The target was the KH type-2 domain of small ribosomal subunit protein uS3 from Rickettsia bellii.

Target sequence: IRELVNKSFTQAQVSRILIERPSNKSIIININAKKPNIIIGKNGSEIDKLKKAIEKMTSLSEVYINIHEVR

Starting minibinder: PSEEERLLRRYVEDMLGNPYNIEIRIDKYLDEVGEDDVDVDKVMKKFRKRFRKKLRKADSAEEIKEALKERKKVVKEAVEEYKEEN

A model of the two together, with the target as the first chain:
């Protein structure tokens, strides 16, 4: 997961990725980036793609992603 | 409260405190319904108020998950409230 985020969003300048597992069916991904708009995309197109890729990679049904801006 | 509930509550509070995560949901809804000339900041405030109310009523991890599934509904409600005021 970390490699996917770092490779896909190099221009977003991701500084921190925190991954938590509330249960065996869910995952929480917190991303700190200087340019969160790149991760989000227009109308959330890029973050939706990320969510789907993580669901496929992990086979988890409950993926929760938060983006935090770092200055 | 369970570890699952605690982590999910933290996720929700972080989501509500970060305008980027809310703004994209509002923009997506407005695009779907074809609305323009909407003050997104005002709609975000209404969304936060309504969603925090739902979060306070949630007493379990499952209830928090149900509230998260209703995020689109809360956006719709916030936009409708905004429109009635303007």
């Amino acid at each position: 997961i970390r490699e996917l985020v770092n490779k896909s969003f190099t221009q977003a300048q991701v500084s921190r990725i925190l991954i938590e597992r509330p249960s065996n069916k869910s995952i929480i991904i917190n991303i700190n980036a200087k340019k969160p708009n790149i991760i989000i995309g227009k109308n959330g197109s890029e973050i939706d793609k990320l969510k789907k890729a993580i669901e496929k990679m992990t086979s988890l049904s409950e993926v929760y992603i938060n983006i935090h801006e770092v200055r | 409260p369970s570890e699952e509930e605690r982590l999910l509550r933290r996720y929700v509070e972080d989501m509500l405190g970060n305008p980027y995560n809310i703004e994209i949901r509002i923009d997506k809804y407005l695009d779907e319904v074809g609305e323009d000339d909407v003050d997104v900041d005002k709609v975000m405030k209404k969304f936060r108020k309504r969603f925090r109310k739902k979060l306070r009523k949630a007493d379990s991890a499952e209830e928090i998950k149900e509230a998260l599934k209703e995020r689109k509904k809360v956006v719709k409600e916030a936009v409708e409230e905004y429109k009635e005021e303007n």

Every structure and outcome here came from computational prediction, not from an assay.

## Mutant 1: Asn18Ser

We began in a binder loop, where Asn18 hydrogen-bonded to the backbone of target Ile67. Asn18Ser made no difference to predicted binding against the reference, meaning the best design so far, here the starting one. Serine made the same bond, so a shorter polar side chain apparently sufficed.

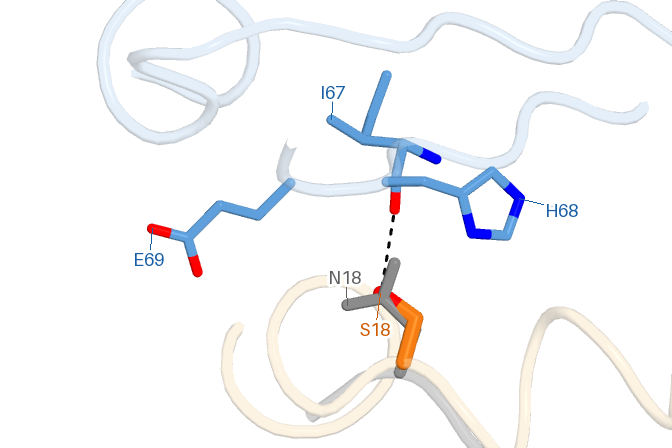
Asn18Ser beside target Ile67, His68 and Glu69, with the old side chain gray, the new one orange and target residues blue. Dashes in these pictures mark polar contacts in a single prediction; the text goes by what most predictions agree on, which may be fewer bonds.

## Mutant 2: Asn21Thr

On binder helix 2, Asn21 hydrogen-bonded to target Asn66 and the backbone of Ile67. Asn21Thr probably did not alter modelled binding. Threonine kept only the bond to Asn66, suggesting that the other was dispensable here.

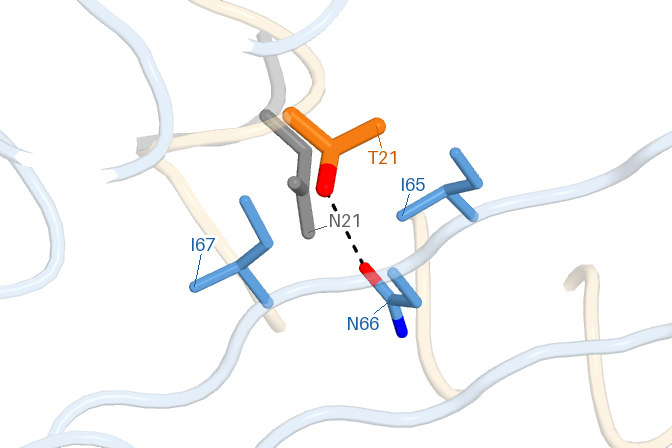
Asn21Thr with target Ile65, Asn66 and Ile67.

## Mutant 3: Asp14Asn

Over on binder helix 1, Asp14 rested against target His68. Asp14Asn was evaluated, and the prediction was neutral. Asparagine, similar in shape but uncharged, held the same contact, so the negative charge seemed unnecessary.

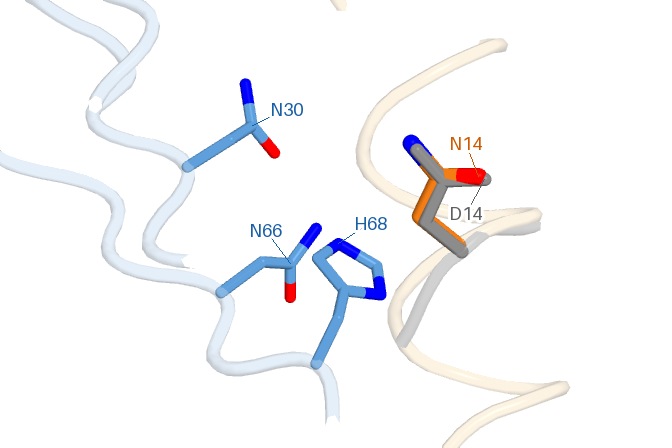
Asp14Asn near target Asn30, Asn66 and His68.

## Mutant 4: Leu68Tyr

Leu68, on binder helix 4, lay against target Tyr64. With Leu68Tyr, predicted binding persisted unchanged. The new ring also met Tyr64, apparently offering no more than leucine had. Among several shifts elsewhere, binder Lys28 lost its salt bridge to target Asp48.

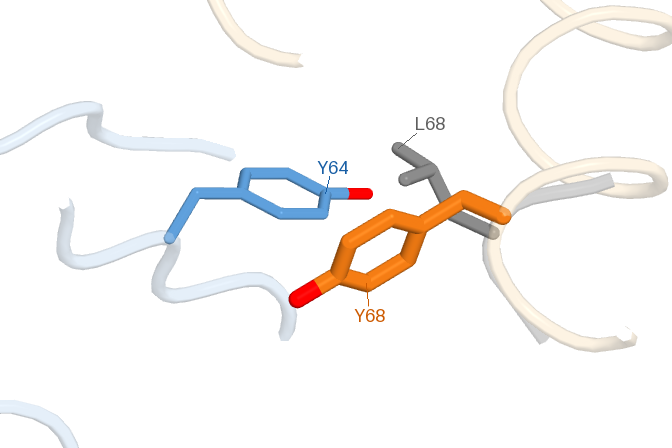
Leu68Tyr beside target Tyr64.

## Mutant 5: Tyr11Ile

Tyr11, on binder helix 1, spread across the target's strand residues Ile28, Tyr64, Ile65 and Asn66, with a backbone hydrogen bond to Asn66. Relative to the reference, Tyr11Ile seemed to disfavor the modelled complex, and it was dropped. The binder could no longer be placed reliably, so we had no new contacts to read. A short, branched side chain likely could not cover the surface that the flat ring had spanned.

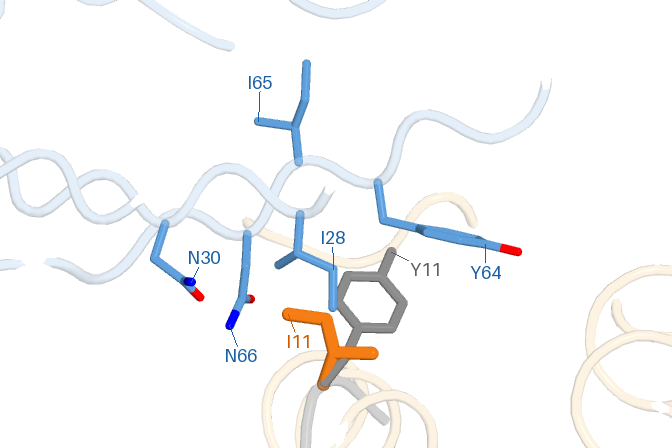
Tyr11Ile with target Ile28, Tyr64, Ile65 and Asn66.

## Mutant 6: Asn21Gln

Asn21Gln added one carbon to the binder amide that bonded to target Asn66 and Ile67. It left the binder's predicted hold as it was. Glutamine kept the Asn66 bond and reached the backbone of target Ile65 in place of Ile67, plausibly an even trade along one strand.

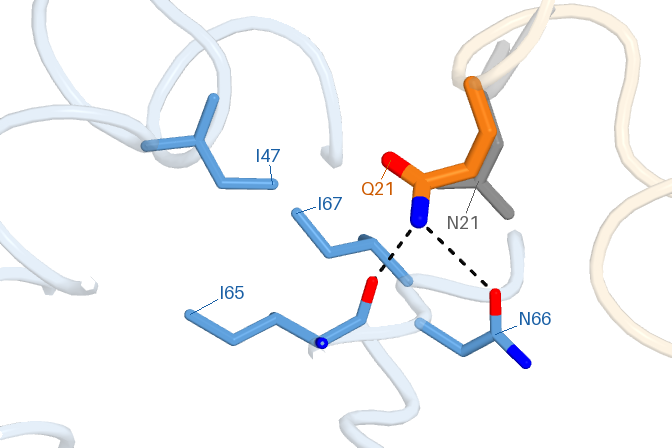
Asn21Gln alongside target Ile65, Asn66 and Ile67.

## Mutant 7: Asp14Ser

Asp14Ser shortened the helix 1 side chain that leaned on target His68. The predicted consequence was a loss, and the reference stood. Serine hydrogen-bonded to target Asn66 and His68 but gave up the packing. Since asparagine had preserved both that packing and predicted binding, side-chain bulk may have mattered more than extra hydrogen bonds.

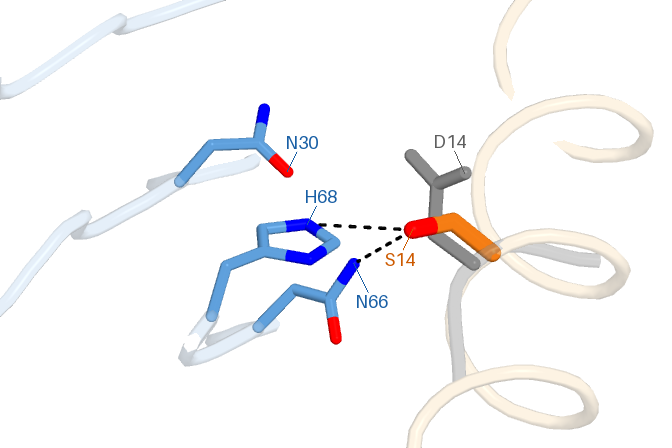
Asp14Ser near target Asn30, Asn66 and His68.

## Mutant 8: Lys65Ser

On binder helix 4, Lys65 lay against target Glu62 and formed a salt bridge with it. Lys65Ser probably made no difference to computed binding. Serine only grazed target Glu62 and Tyr64, so the bridge seemed to be worth little, as is common where water competes for charges.

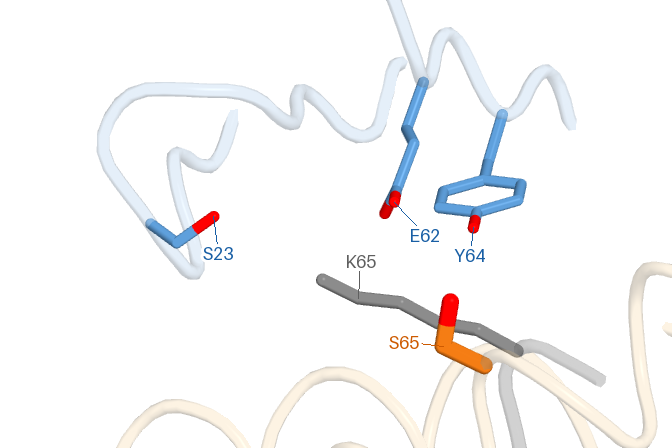
Lys65Ser with target Ser23, Glu62 and Tyr64.

## Mutant 9: Asp31Glu

Asp31, on binder helix 2, scarcely reached Asn43 in a target loop. For Asp31Glu, the computed call was neutral. The longer glutamate did hydrogen-bond to Asn43, but ordering a flexible side chain may have cost what the bond returned.

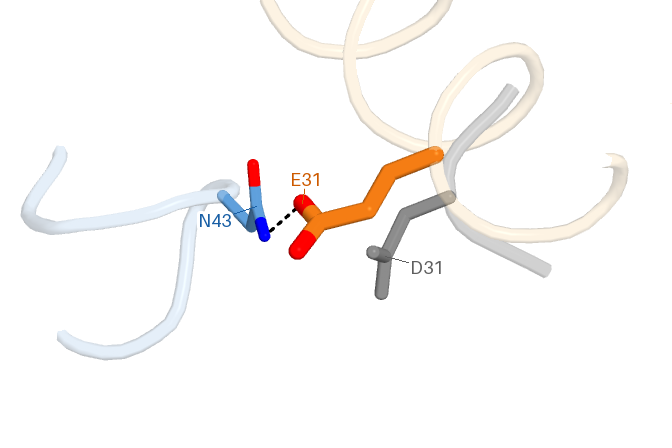
Asp31Glu beside target Asn43.

## Mutant 10: Glu84Ala

Glu84, near the end of binder helix 4, had no lasting contact with the target. After Glu84Ala, expected binding stayed level with the reference. Alanine made no such contact either, which likely explained the indifference.

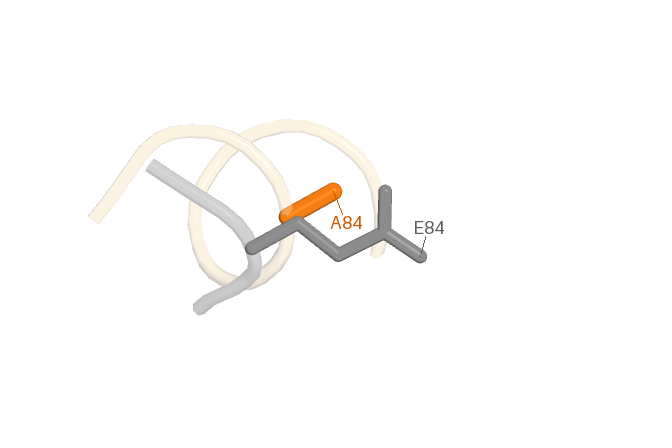
Glu84Ala, with no target residue near enough to draw.

## Mutant 11: Asn18Phe

Back in the binder loop, Asn18Phe replaced the amide bonded to the backbone of target Ile67 with an aromatic ring. This seemed to leave predicted complex formation unaffected. Phenylalanine lost the bond but settled against target His68, while binder Lys28 and Asp31 gained contacts around target Asn43. These changes may have balanced out.

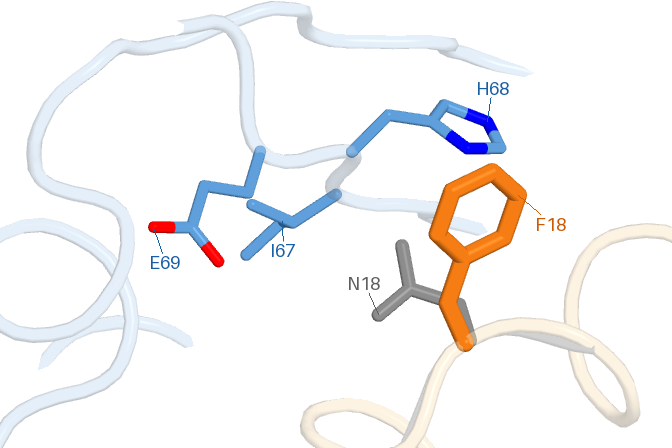
Asn18Phe with target Ile67, His68 and Glu69.

## Mutant 12: Asn18Ala

Asn18Ala cut that same side chain, with its bond to target Ile67, down to a methyl group. The modelled grip remained as it was. Alanine merely brushed target Ile67 and His68, so this position apparently contributed little in the starting design, which was still our reference.

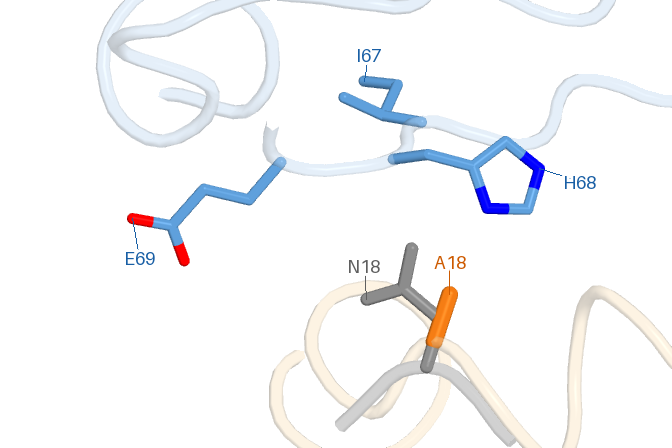
Asn18Ala near target Ile67, His68 and Glu69.

## Mutant 13: Tyr20Lys

Tyr20, on binder helix 2, touched Pro36 and Ile40 on a target helix, and both contacted and hydrogen-bonded to target Glu69. The predicted result of Tyr20Lys was a gain, and this mutant became the reference.

Lysine still lay along Pro36 and Ile40 but now hydrogen-bonded to target Asn37. Elsewhere, binder Asn21 lost its bond to target Asn66. Lysine's hydrocarbon stem could stand in for the ring, and its positive tip perhaps suited the nearby Glu69, although no salt bridge appeared in this structure.

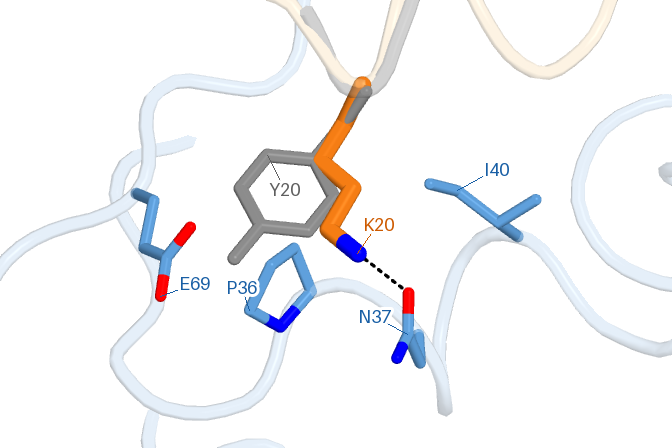
Tyr20Lys among target Pro36, Asn37, Ile40 and Glu69.

## Mutant 14: Arg71His

Arg71, on binder helix 4, only skimmed target Tyr64. Arg71His probably had no effect on predicted binding and was not kept. Histidine had no steady partner on the target, and there had presumably been little to lose. Binder Lys20 did form a salt bridge with target Glu69 here, without evident benefit.

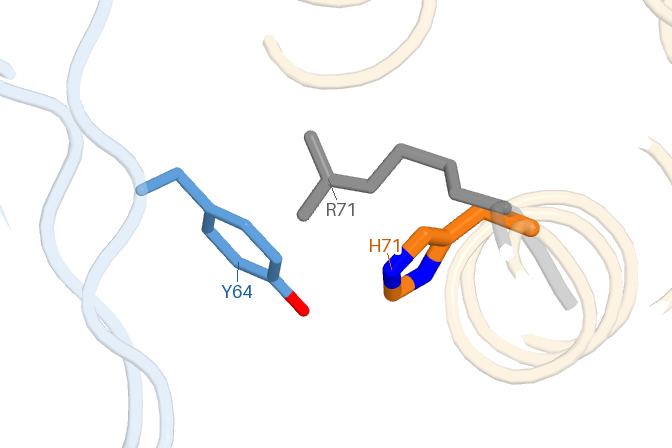
Arg71His beside target Tyr64.

## Mutant 15: Ile24Tyr

Ile24, one turn along binder helix 2 from Lys20, sat against target Ile40. When Ile24Tyr was evaluated, the prediction was strongly favorable, and the edit joined Tyr20Lys in the reference.

Tyrosine retained Ile40 and extended over target Gly44 and Ile47, while binder Lys28 came against target Asn43. Because glycine has no side chain, it can leave room between bulkier neighbors. The ring likely filled that space and covered both hydrophobic isoleucines at once.

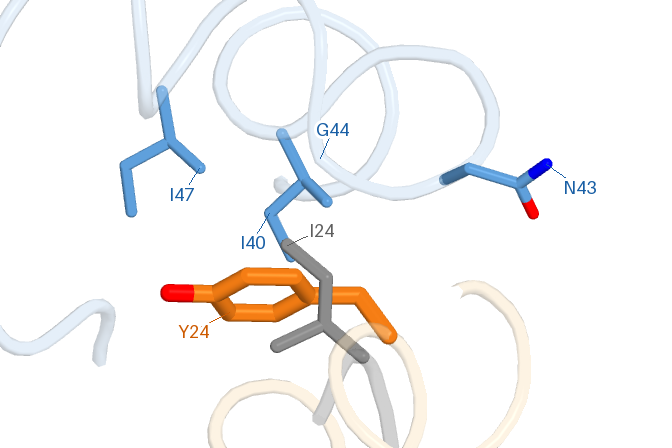
Ile24Tyr with target Ile40, Asn43, Gly44 and Ile47.

## Mutant 16: Val12Ala

Val12, next to Tyr11 on binder helix 1, made no persistent contact with the target. With Val12Ala, predicted binding improved, and the edit was carried forward. Alanine made no steady contact either, so the contacts did not explain the gain. Alanine favors helices more than valine does and may have steadied this one, but that remained conjecture.

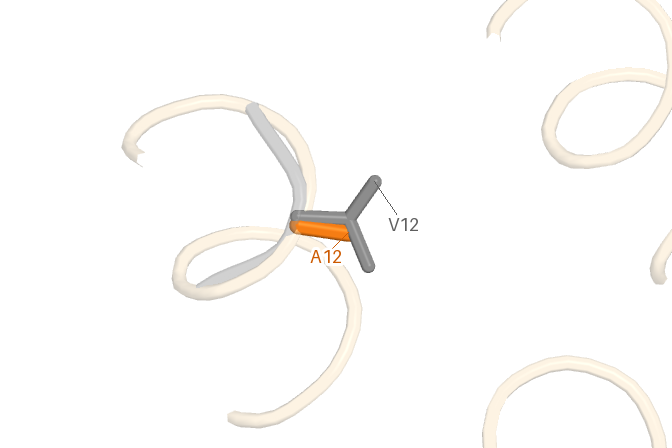
Val12Ala, with no target residue close enough to show.

## Mutant 17: Asn18Phe

In the updated reference, the binder's loop residue Asn18 rested on target His68. Against this background, Asn18Phe seemed to disfavor the computed complex, and it was set aside. Phenylalanine also met His68, and binder Lys20 regained a bond to target Asn37, but binder Asp14 lost its His68 packing.

That loss echoed Asp14Ser and may have been the cost. The same edit had been neutral in the starting design, so its effect apparently depended on the rest of the binder.

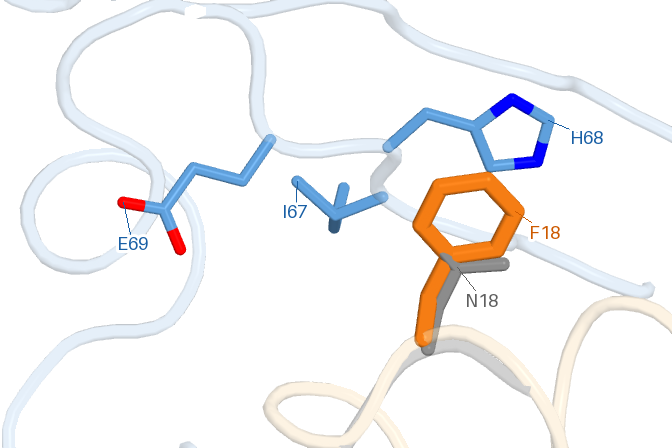
Asn18Phe beside target Ile67, His68 and Glu69.

## Mutant 18: Asn18Gln

Asn18Gln lengthened the binder's loop amide lying against target His68. It left the expected hold on the target where it had been, and it was not adopted. Glutamine kept that contact and added a hydrogen bond to the backbone of target Glu69, while binder Glu4 slipped off target Ser23. The new bond perhaps only replaced one to water.

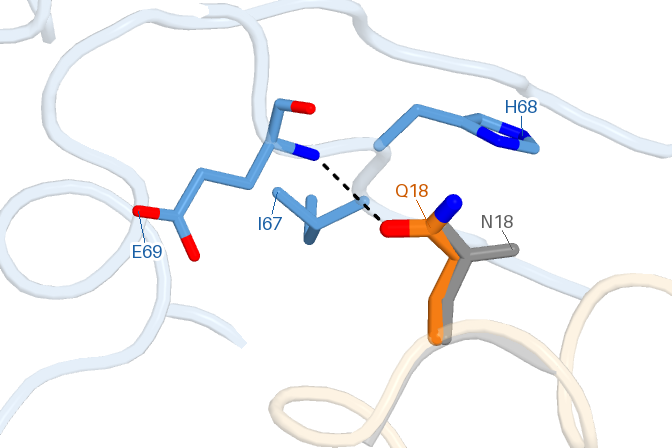
Asn18Gln with target Ile67, His68 and Glu69.

## What the predictions favored

The best design was mutant 16, Val12Ala/Tyr20Lys/Ile24Tyr. It had a confidently modelled interface and was predicted to bind far better than the start.

Final sequence: PSEEERLLRRYAEDMLGNPKNIEYRIDKYLDEVGEDDVDVDKVMKKFRKRFRKKLRKADSAEEIKEALKERKKVVKEAVEEYKEEN

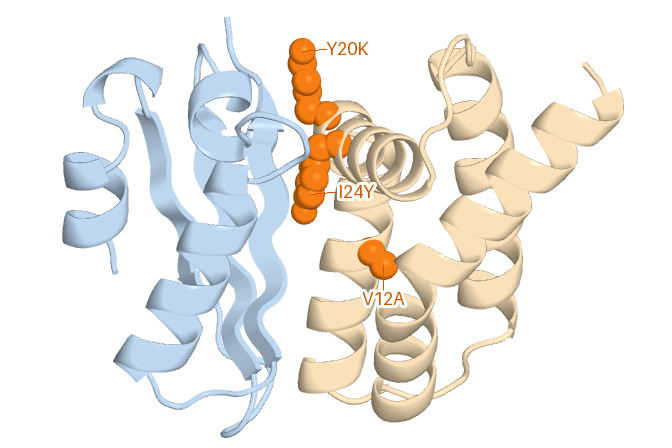
The whole final complex, with the target pale blue, the binder pale orange and the Val12Ala/Tyr20Lys/Ile24Tyr side chains as orange spheres.

So what did this target want? Above all, the predictions favored two aromatic side chains on the binder: Tyr11 across the target strands at Ile28 and Tyr64 to Asn66, and Tyr24 over target Ile40, Gly44 and Ile47. They also preferred lysine to tyrosine at binder position 20, beside target Pro36, and alanine to valine at position 12, outside the contact surface.

Around these, binder position 14 accepted aspartate or asparagine against target His68. Position 21 accepted asparagine, threonine or glutamine, each bonding to the target strand, and position 68 took leucine or tyrosine against target Tyr64. Extra hydrogen bonds from binder positions 18 and 31 brought no predicted gain, and the Lys65 salt bridge appeared expendable.

The predictions argued against trading the binder's Tyr11 ring for isoleucine, shrinking Asp14 to serine and, once the three retained edits were present, placing phenylalanine at position 18.